# Side-chain replacements in a nanobody against a DUF167 protein

A tyrosine at the end of a helix, the only one in the target's sequence, was the landmark of this site on a DUF167 domain-containing protein. Beside it lay helical alanines and strands bearing leucines and a glutamate. All structures and binding effects here were computed, not measured, and may be mistaken.

Target: MSLDVLVKPGSKHPGLSEEDGMLVLRVRERAIEGAANEACIRALAAAYGVAPSAVALVRGARARRKHFAIRVREKTKGRS

Starting nanobody: EVQLVESGGGLVQAGGSLRLSCVASGITLDNNLSAWYRQPPGNERDWVATIVGSIINYADSVKGRFTVSRDNAKNTLYLQMNSLEPEDTATYYCWDYNSNIWGQGTLVTVSS

Modelled complex:
């Protein structure tokens, strides 16, 4: 699945909420050397019950508005 | 004190429907991120659906069969489960991301 996220780095009050139809992710990490991007990956992984490796930053690495792809639970358990 | 309480679980035949409720106290669900998880017997807890404000996402295994809704006046999150299958048998939990509080769970058993 895919999510468009407005990221607010350097926040005193981290969290996930909706504002004006947009998912807003507040993280404590500053937008320096990918720290905020890594924090977003961890937060989204926790919020959607996946490993961090299942969360990919697809677009917006240097922007406040980022697009993430999330692989929700592998369907390989369908093998027999 | 923040508390989430699930209810509405029970025994149902395959193809049937159930509606689960999650009543929150001590917090307002409003625009915050909440999720439904389930733990099948002998298995790990699996993500079912996430709601944040008006944004809703579902696991592929339940998409088209399960619907999440919220009643802000009752501070209650719902999970409508239709076309139930035996593999939907699990304890269902609601979770609030910002407070990191889980409910105690409600058991759903789907018999063939």
């Amino acid at each position: 699945m895919s999510l468009d996220v407005l990221v607010k780095p350097g926040s005193k009050h981290p969290g996930l909420s909706e504002e004006d139809g947009m998912l807003v992710l507040r993280v404590r990490e500053r937008a320096i050397e990918g720290a905020a991007n890594e924090a977003c990956i961890r937060a989204l992984a926790a919020a959607y019950g996946v490993a961090p490796s299942a969360v990919a930053l697809v677009r917006g690495a240097r922007a406040r508005r980022k697009h993430f792809a999330i692989r929700v639970r592998e369907k390989t358990k369908g093998r027999s | 004190e923040v508390q989430l309480v699930e209810s509405g679980g029970g025994l149902v035949q395959a193809g049937g429907s159930l509606r689960l409720s999650c009543v929150a106290s001590g917090i307002t669900l409003d625009n915050n991120l909440s999720a439904w998880y389930r733990q099948p017997p002998g298995n790990e807890r699996d993500w079912v659906a996430t709601i944040v404000g008006s944004i809703i996402n579902y696991a592929d295994s339940v998409k088209g069969r399960f619907t999440v809704s919220r009643d802000n006046a009752k501070n209650t999150l719902y999970l409508q489960m239709n076309s139930l299958e035996p593999e939907d048998t699990a304890t269902y939990y609601c979770w609030d991301y910002n407070s990191n509080i889980w409910g105690q769970g409600t058991l759903v058993t789907v018999s063939s």

Numbering runs sequentially along each chain, without an antibody scheme. Initially, the binder's CDR1 met target Leu16, Glu18 and Ala47, CDR2 reached from Glu18 to the landmark Tyr48, and CDR3 lay against Gly15, Leu16 and the helix. All replacements were in the binder, and each variant was built on and compared with the baseline, the best design up to that point.

## p.Gly53Arg + p.Tyr97Arg

Gly53 in CDR2 grazed target Glu18, while Tyr97 in CDR3 rested on target Gly15, Leu16 and Ala47. Under this variant, interaction was predicted to be strongly disfavored. No reliable pose emerged. Crowding at 53 or loss of the ring at 97 could have been responsible.

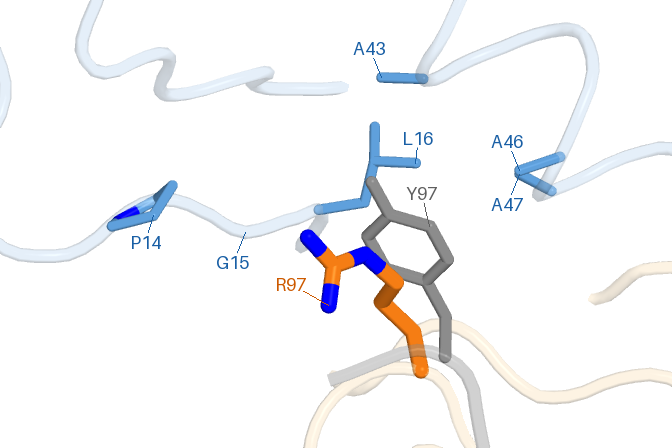
p.Tyr97Arg laid onto the earlier pose near target Gly15, Leu16 and Ala47, with the old side chain gray, the new one orange and target residues blue. These views use one predicted model apiece and draw its polar contacts as dashes; the discussion ignores those that don't recur across predictions.

## p.Ile55Ser

Ile55 in CDR2 leaned against target Glu18 and Leu23. The predicted effect was unfavorable for binding. The complex became uncertain, probably because a small, polar serine could not cover the leucine as a hydrocarbon side chain had.

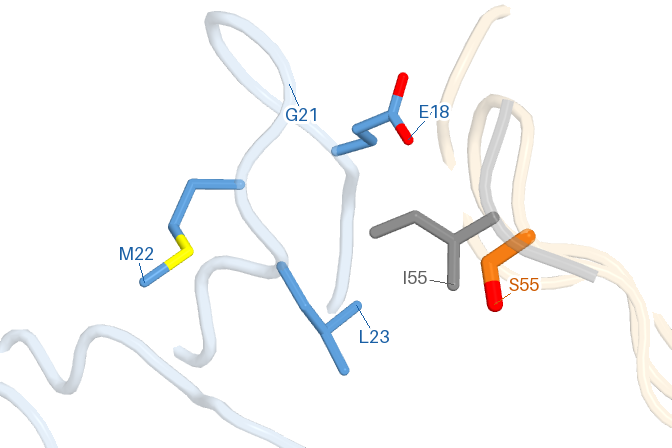
p.Ile55Ser near target Glu18 and Leu23.

## p.Val52Arg

Val52 in CDR2 sat against target Ser17, Glu18 and Leu23. The variant was predicted to be sharply affinity-lowering. It had no dependable placement, suggesting that arginine was too long for this space, despite the opposite charge nearby.

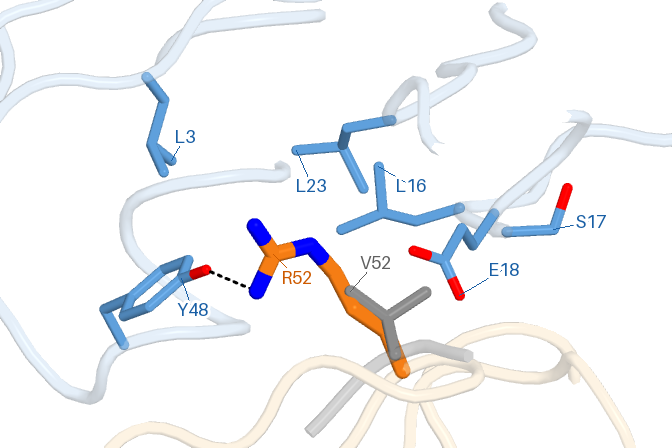
p.Val52Arg among target Ser17, Glu18 and Leu23.

## p.Thr50Trp + p.Ile55Phe

Thr50 in CDR2 hydrogen-bonded to the backbone of target Ala47 and touched Tyr48; Ile55 met target Glu18 and Leu23. Interaction was predicted to be favored, and the pair entered the baseline.

Trp50 contacted target Leu3 and Tyr48 and hydrogen-bonded to the latter. Phe55 added target Gly21 and Met22 to its neighbors. Binder Tyr37 and Asn57 gained hydrogen bonds to the target's Ala47 backbone and Tyr48, respectively, although Leu33 and Asn57 lost some packing. Larger rings plausibly buried more surface, but neither replacement was tested alone.

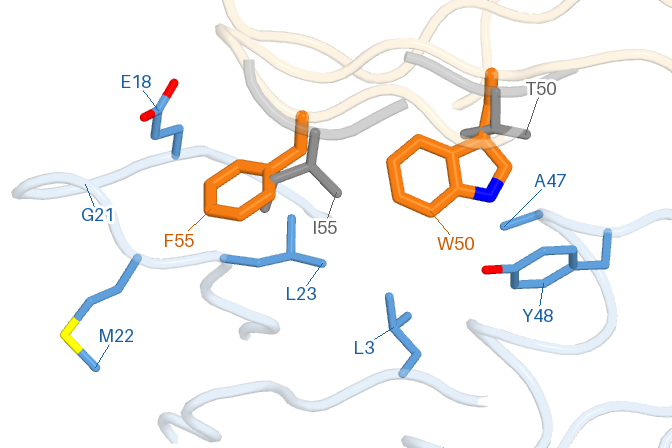
p.Thr50Trp + p.Ile55Phe with target Leu3, Gly21, Met22, Leu23 and Tyr48.

## p.Phe55Asn

Phe55 covered target Glu18, Gly21, Met22 and Leu23. The computed effect on binding was highly unfavorable. The pose was unresolved, and, as with serine, a polar group seemed a poor match for this largely nonpolar patch.

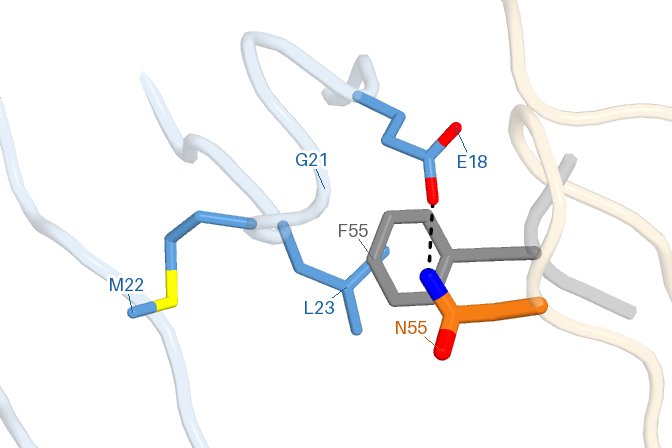
p.Phe55Asn beside target Glu18, Gly21, Met22 and Leu23.

## p.Tyr58Gly + p.Tyr97Glu

Tyr58 in CDR2 brushed target Met1, and Tyr97 now lay on target Gly15 and Ala46. The pair was predicted to lower affinity greatly. No credible pose remained. A charge again displaced the ring at 97, but glycine might also have loosened CDR2.

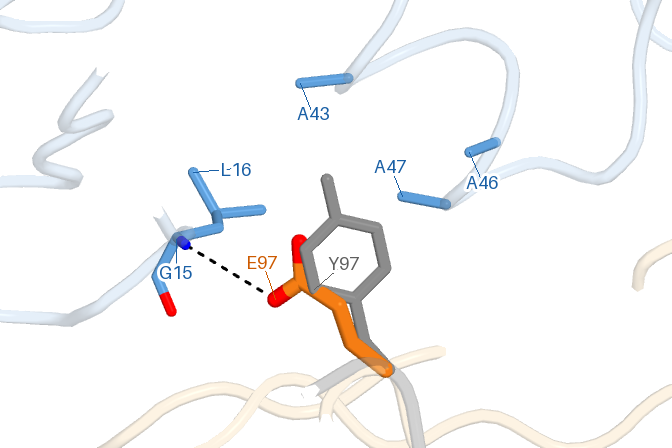
p.Tyr97Glu near target Gly15, Leu16 and Ala46.

## p.Phe55Arg

The Phe55 ring spanned target Glu18 and Gly21 through Leu23. With arginine, the modelled interaction was strongly disfavored. The binder could not be placed with confidence; any attraction to Glu18 apparently failed to repay the lost hydrophobic cover.

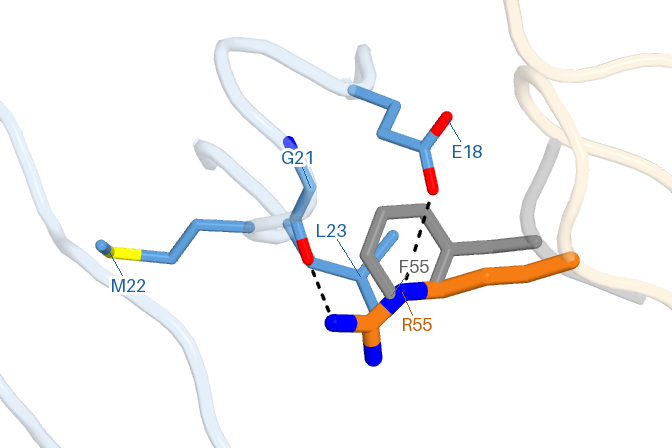
p.Phe55Arg beside target Glu18, Met22 and Leu23.

## p.Leu33Trp + p.Phe55Ala

Leu33 in CDR1 touched target Leu16, while Phe55 occupied the patch around target Leu23. The expected effect was very unfavorable for binding. The pose was uncertain. Tryptophan may have overfilled one space, alanine may have underfilled the other, or both.

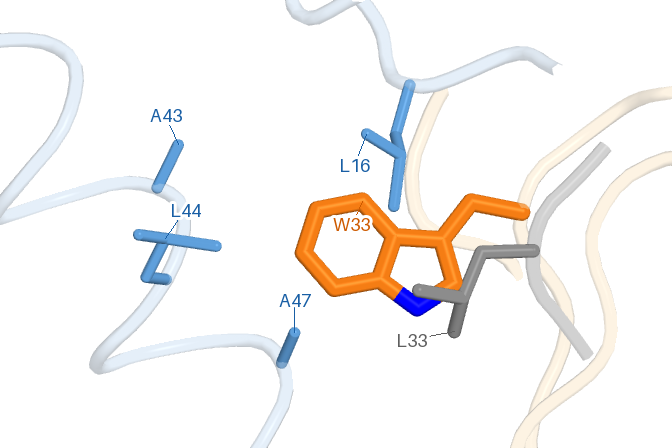
p.Leu33Trp near target Leu16, Ala43 and Ala47.

## p.Phe55Leu

Phe55 again started against target Glu18, Gly21, Met22 and Leu23. The variant was predicted to be affinity-enhancing and became the baseline.

Leu55 kept the same neighbors. Binder Leu33 regained target Ala47, and Asn31 and Asn57 added packing, while Trp50 lost target Leu3, Val52 lost target Leu23, and Ser54 lost a backbone hydrogen bond. The patch apparently needed hydrophobic bulk but not aromaticity; the mixed shifts did not clearly explain leucine's advantage.

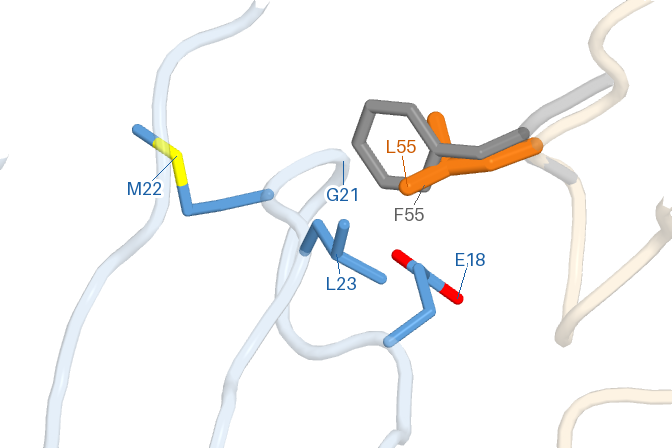
p.Phe55Leu against target Glu18, Gly21, Met22 and Leu23.

## p.Tyr58Phe + p.Trp95Tyr

Tyr58 scarcely reached target Met1, whereas Trp95 in CDR3 lay over target Ala46 and Ala47. Interaction was predicted to be heavily disfavored. Neither new ring held a consistent contact, and binder Leu33 lost target Ala47. The broad indole may have been needed to cover the alanines, though its role was not isolated.

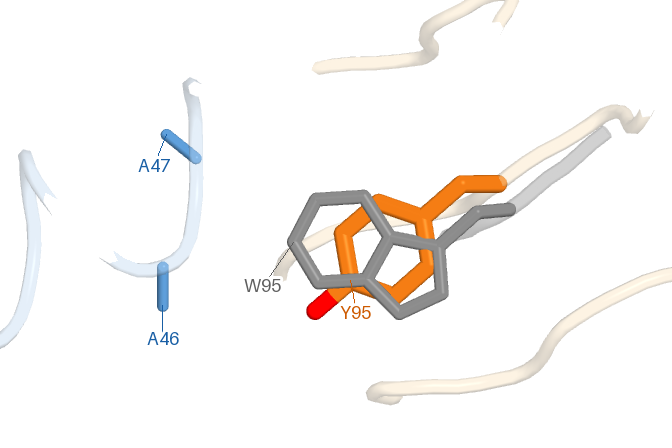
p.Trp95Tyr beside target Ala46 and Ala47.

## p.Asn32Arg

Asn32 in CDR1 made only glancing contact with target Leu16. The predicted effect was roughly neutral for binding, and the baseline stood. Arginine's contact was equally slight, suggesting that this side chain pointed largely away from the interface.

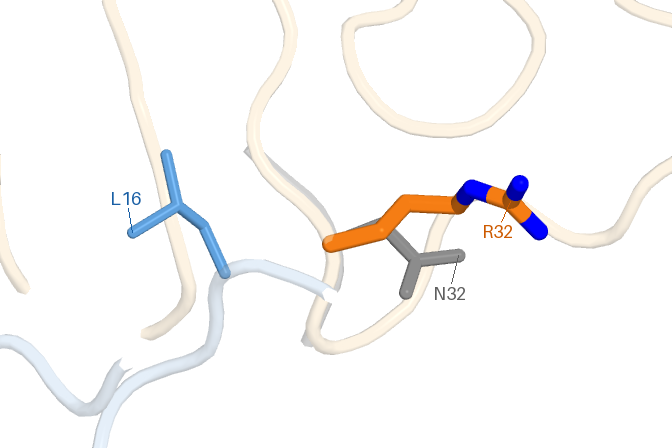
p.Asn32Arg near target Leu16.

## p.Gly53Ser + p.Tyr58Glu

Gly53 and Tyr58 lay at the fringes of target Glu18 and Met1, respectively. The variant was computed to be severely affinity-lowering. It yielded no trustworthy pose, which such faint contacts did not explain. Either original residue might have supported the shape of CDR2.

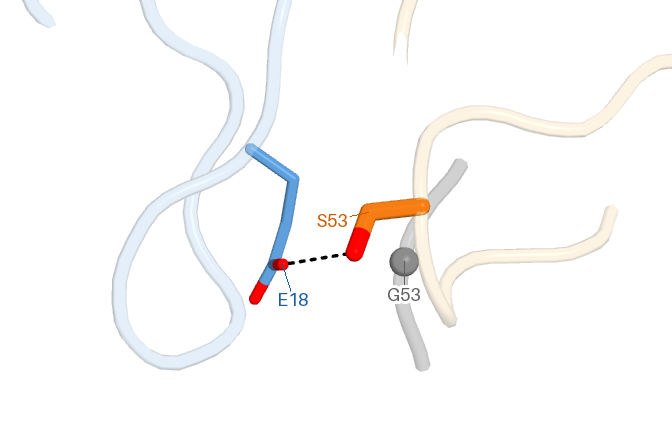
p.Gly53Ser near target Glu18.

## p.Leu33Ile

Leu33 bridged target Leu16 and Ala47. Under this variant, predicted interaction was strongly disfavored. Ile33 kept Leu16 but missed Ala47, and binder Tyr97 lost target Gly15. Branching closer to the backbone probably changed the side chain's reach, despite identical composition.

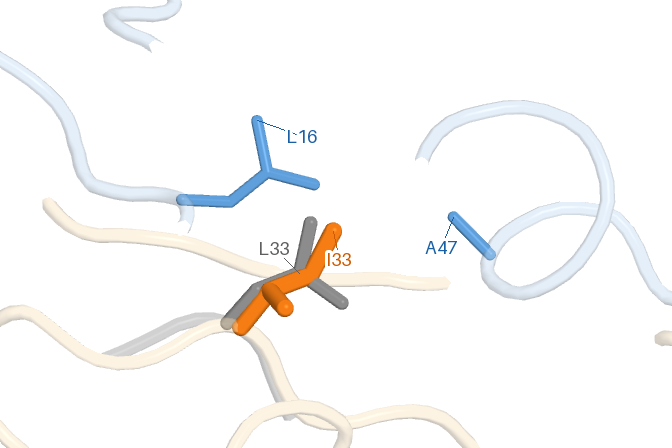
p.Leu33Ile with target Leu16 and Ala47.

## p.Val52Ala

By now, Val52 rested only on target Ser17. The predicted effect was favorable for binding, and alanine joined the baseline.

Ala52 only skimmed target Ser17, Glu18 and Leu23. Binder Asn31 gave up Ser17 and rearranged its hydrogen bonding with Glu18, now pairing backbone to backbone and bonding to the side chain. Binder Trp47 gained a hydrogen bond to the backbone of target Ala47. Less bulk probably let the chains settle together, consistent with the result for arginine here.

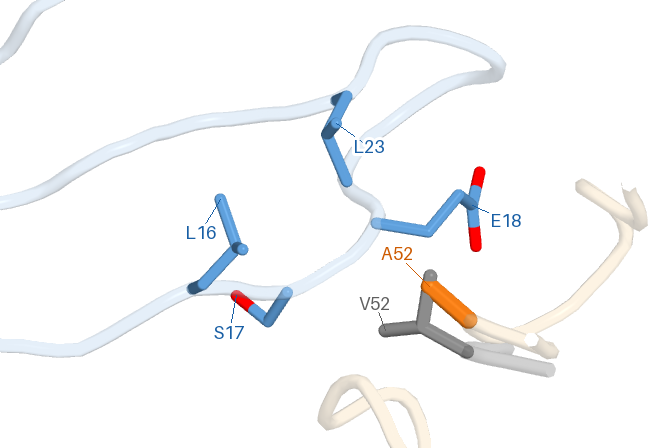
p.Val52Ala near target Ser17, Glu18 and Leu23.

## p.Leu33Phe

Leu33 touched target Leu16 and Ala47 and now shared a backbone hydrogen bond with Leu16. The variant was predicted to lower affinity substantially. Phe33 preserved those contacts, but framework Tyr37 lost its hydrogen bonds to the backbone of target Ala46 and Gly49, along with its Gly49 packing. The ring may have levered the framework away.

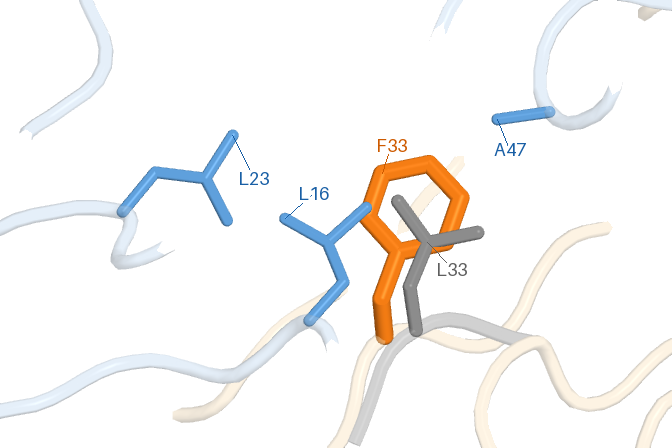
p.Leu33Phe among target Leu16, Leu23 and Ala47.

## p.Asn31Val

Asn31 in CDR1 lay against target Glu18, bonding through both backbone and side chain. Predicted interaction was essentially unaffected, so the baseline was retained. Val31 kept the backbone pairing and touched target Ser17 and Glu18, perhaps offsetting the lost side-chain bond.

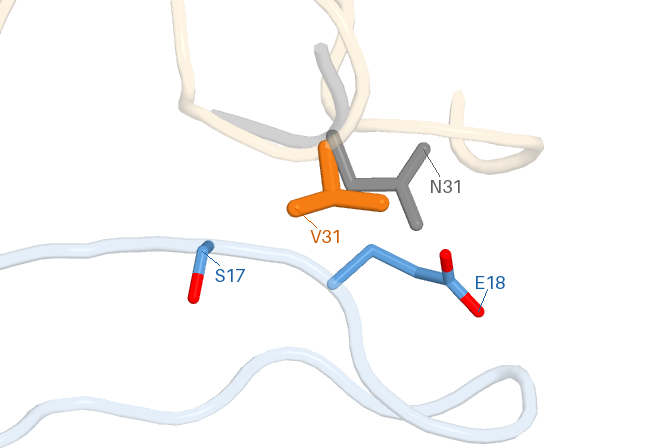
p.Asn31Val beside target Ser17 and Glu18.

## p.Leu33Val

Leu33 still linked target Leu16 to Ala47. The modelled effect was unfavorable for binding. Val33 kept its packing and backbone bond with Leu16 but fell short of Ala47, and binder Tyr97 lost target Gly15. As with isoleucine, early branching seemed ill suited to this gap.

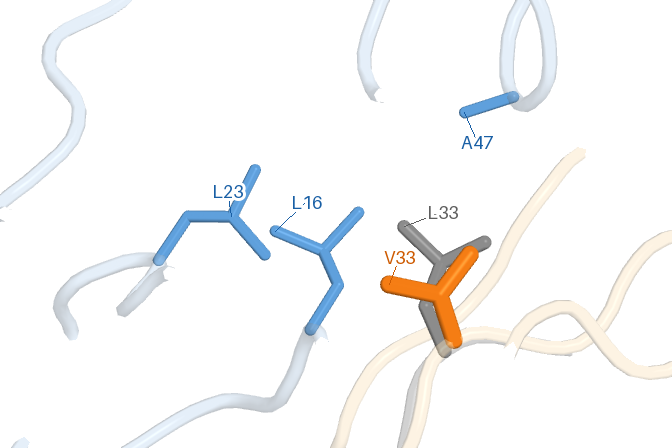
p.Leu33Val among target Leu16, Leu23 and Ala47.

## The final design and the target's preferences

The best design carried p.Thr50Trp + p.Val52Ala + p.Ile55Leu. It was predicted to bind far better than the starting nanobody, with a confidently modelled interface.

Final nanobody: EVQLVESGGGLVQAGGSLRLSCVASGITLDNNLSAWYRQPPGNERDWVAWIAGSLINYADSVKGRFTVSRDNAKNTLYLQMNSLEPEDTATYYCWDYNSNIWGQGTLVTVSS

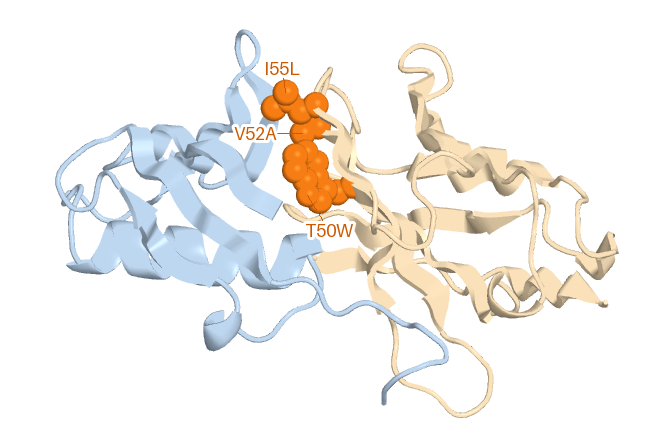
The whole final complex, with the target pale blue, the binder pale orange and side chains that differ from the start as orange spheres.

The predictions favored closely fitted hydrophobic side chains: leucine at binder position 55 over target Met22 and Leu23, leucine at 33 between target Leu16 and Ala47, and a small alanine at 52, which seemed to leave room for backbone pairing with target Glu18. Binder positions 31 and 32 each tolerated a quite different side chain.

Aromatic residues carried much of the rest. Binder Trp50 and framework Trp47 met target Tyr48, Tyr37 bonded to the backbone at the helix end, and Trp95 and Tyr97 covered the helical alanines. The predictions favored keeping them, although positions 50, 95 and 97 were changed only in pairs, and 37 and 47 not at all.

They argued against polar or charged groups at 55, arginine at 52, and either early branching or rings at 33. Binder Gly53 and Tyr58 also seemed best left alone, since every paired variant that altered them fared poorly.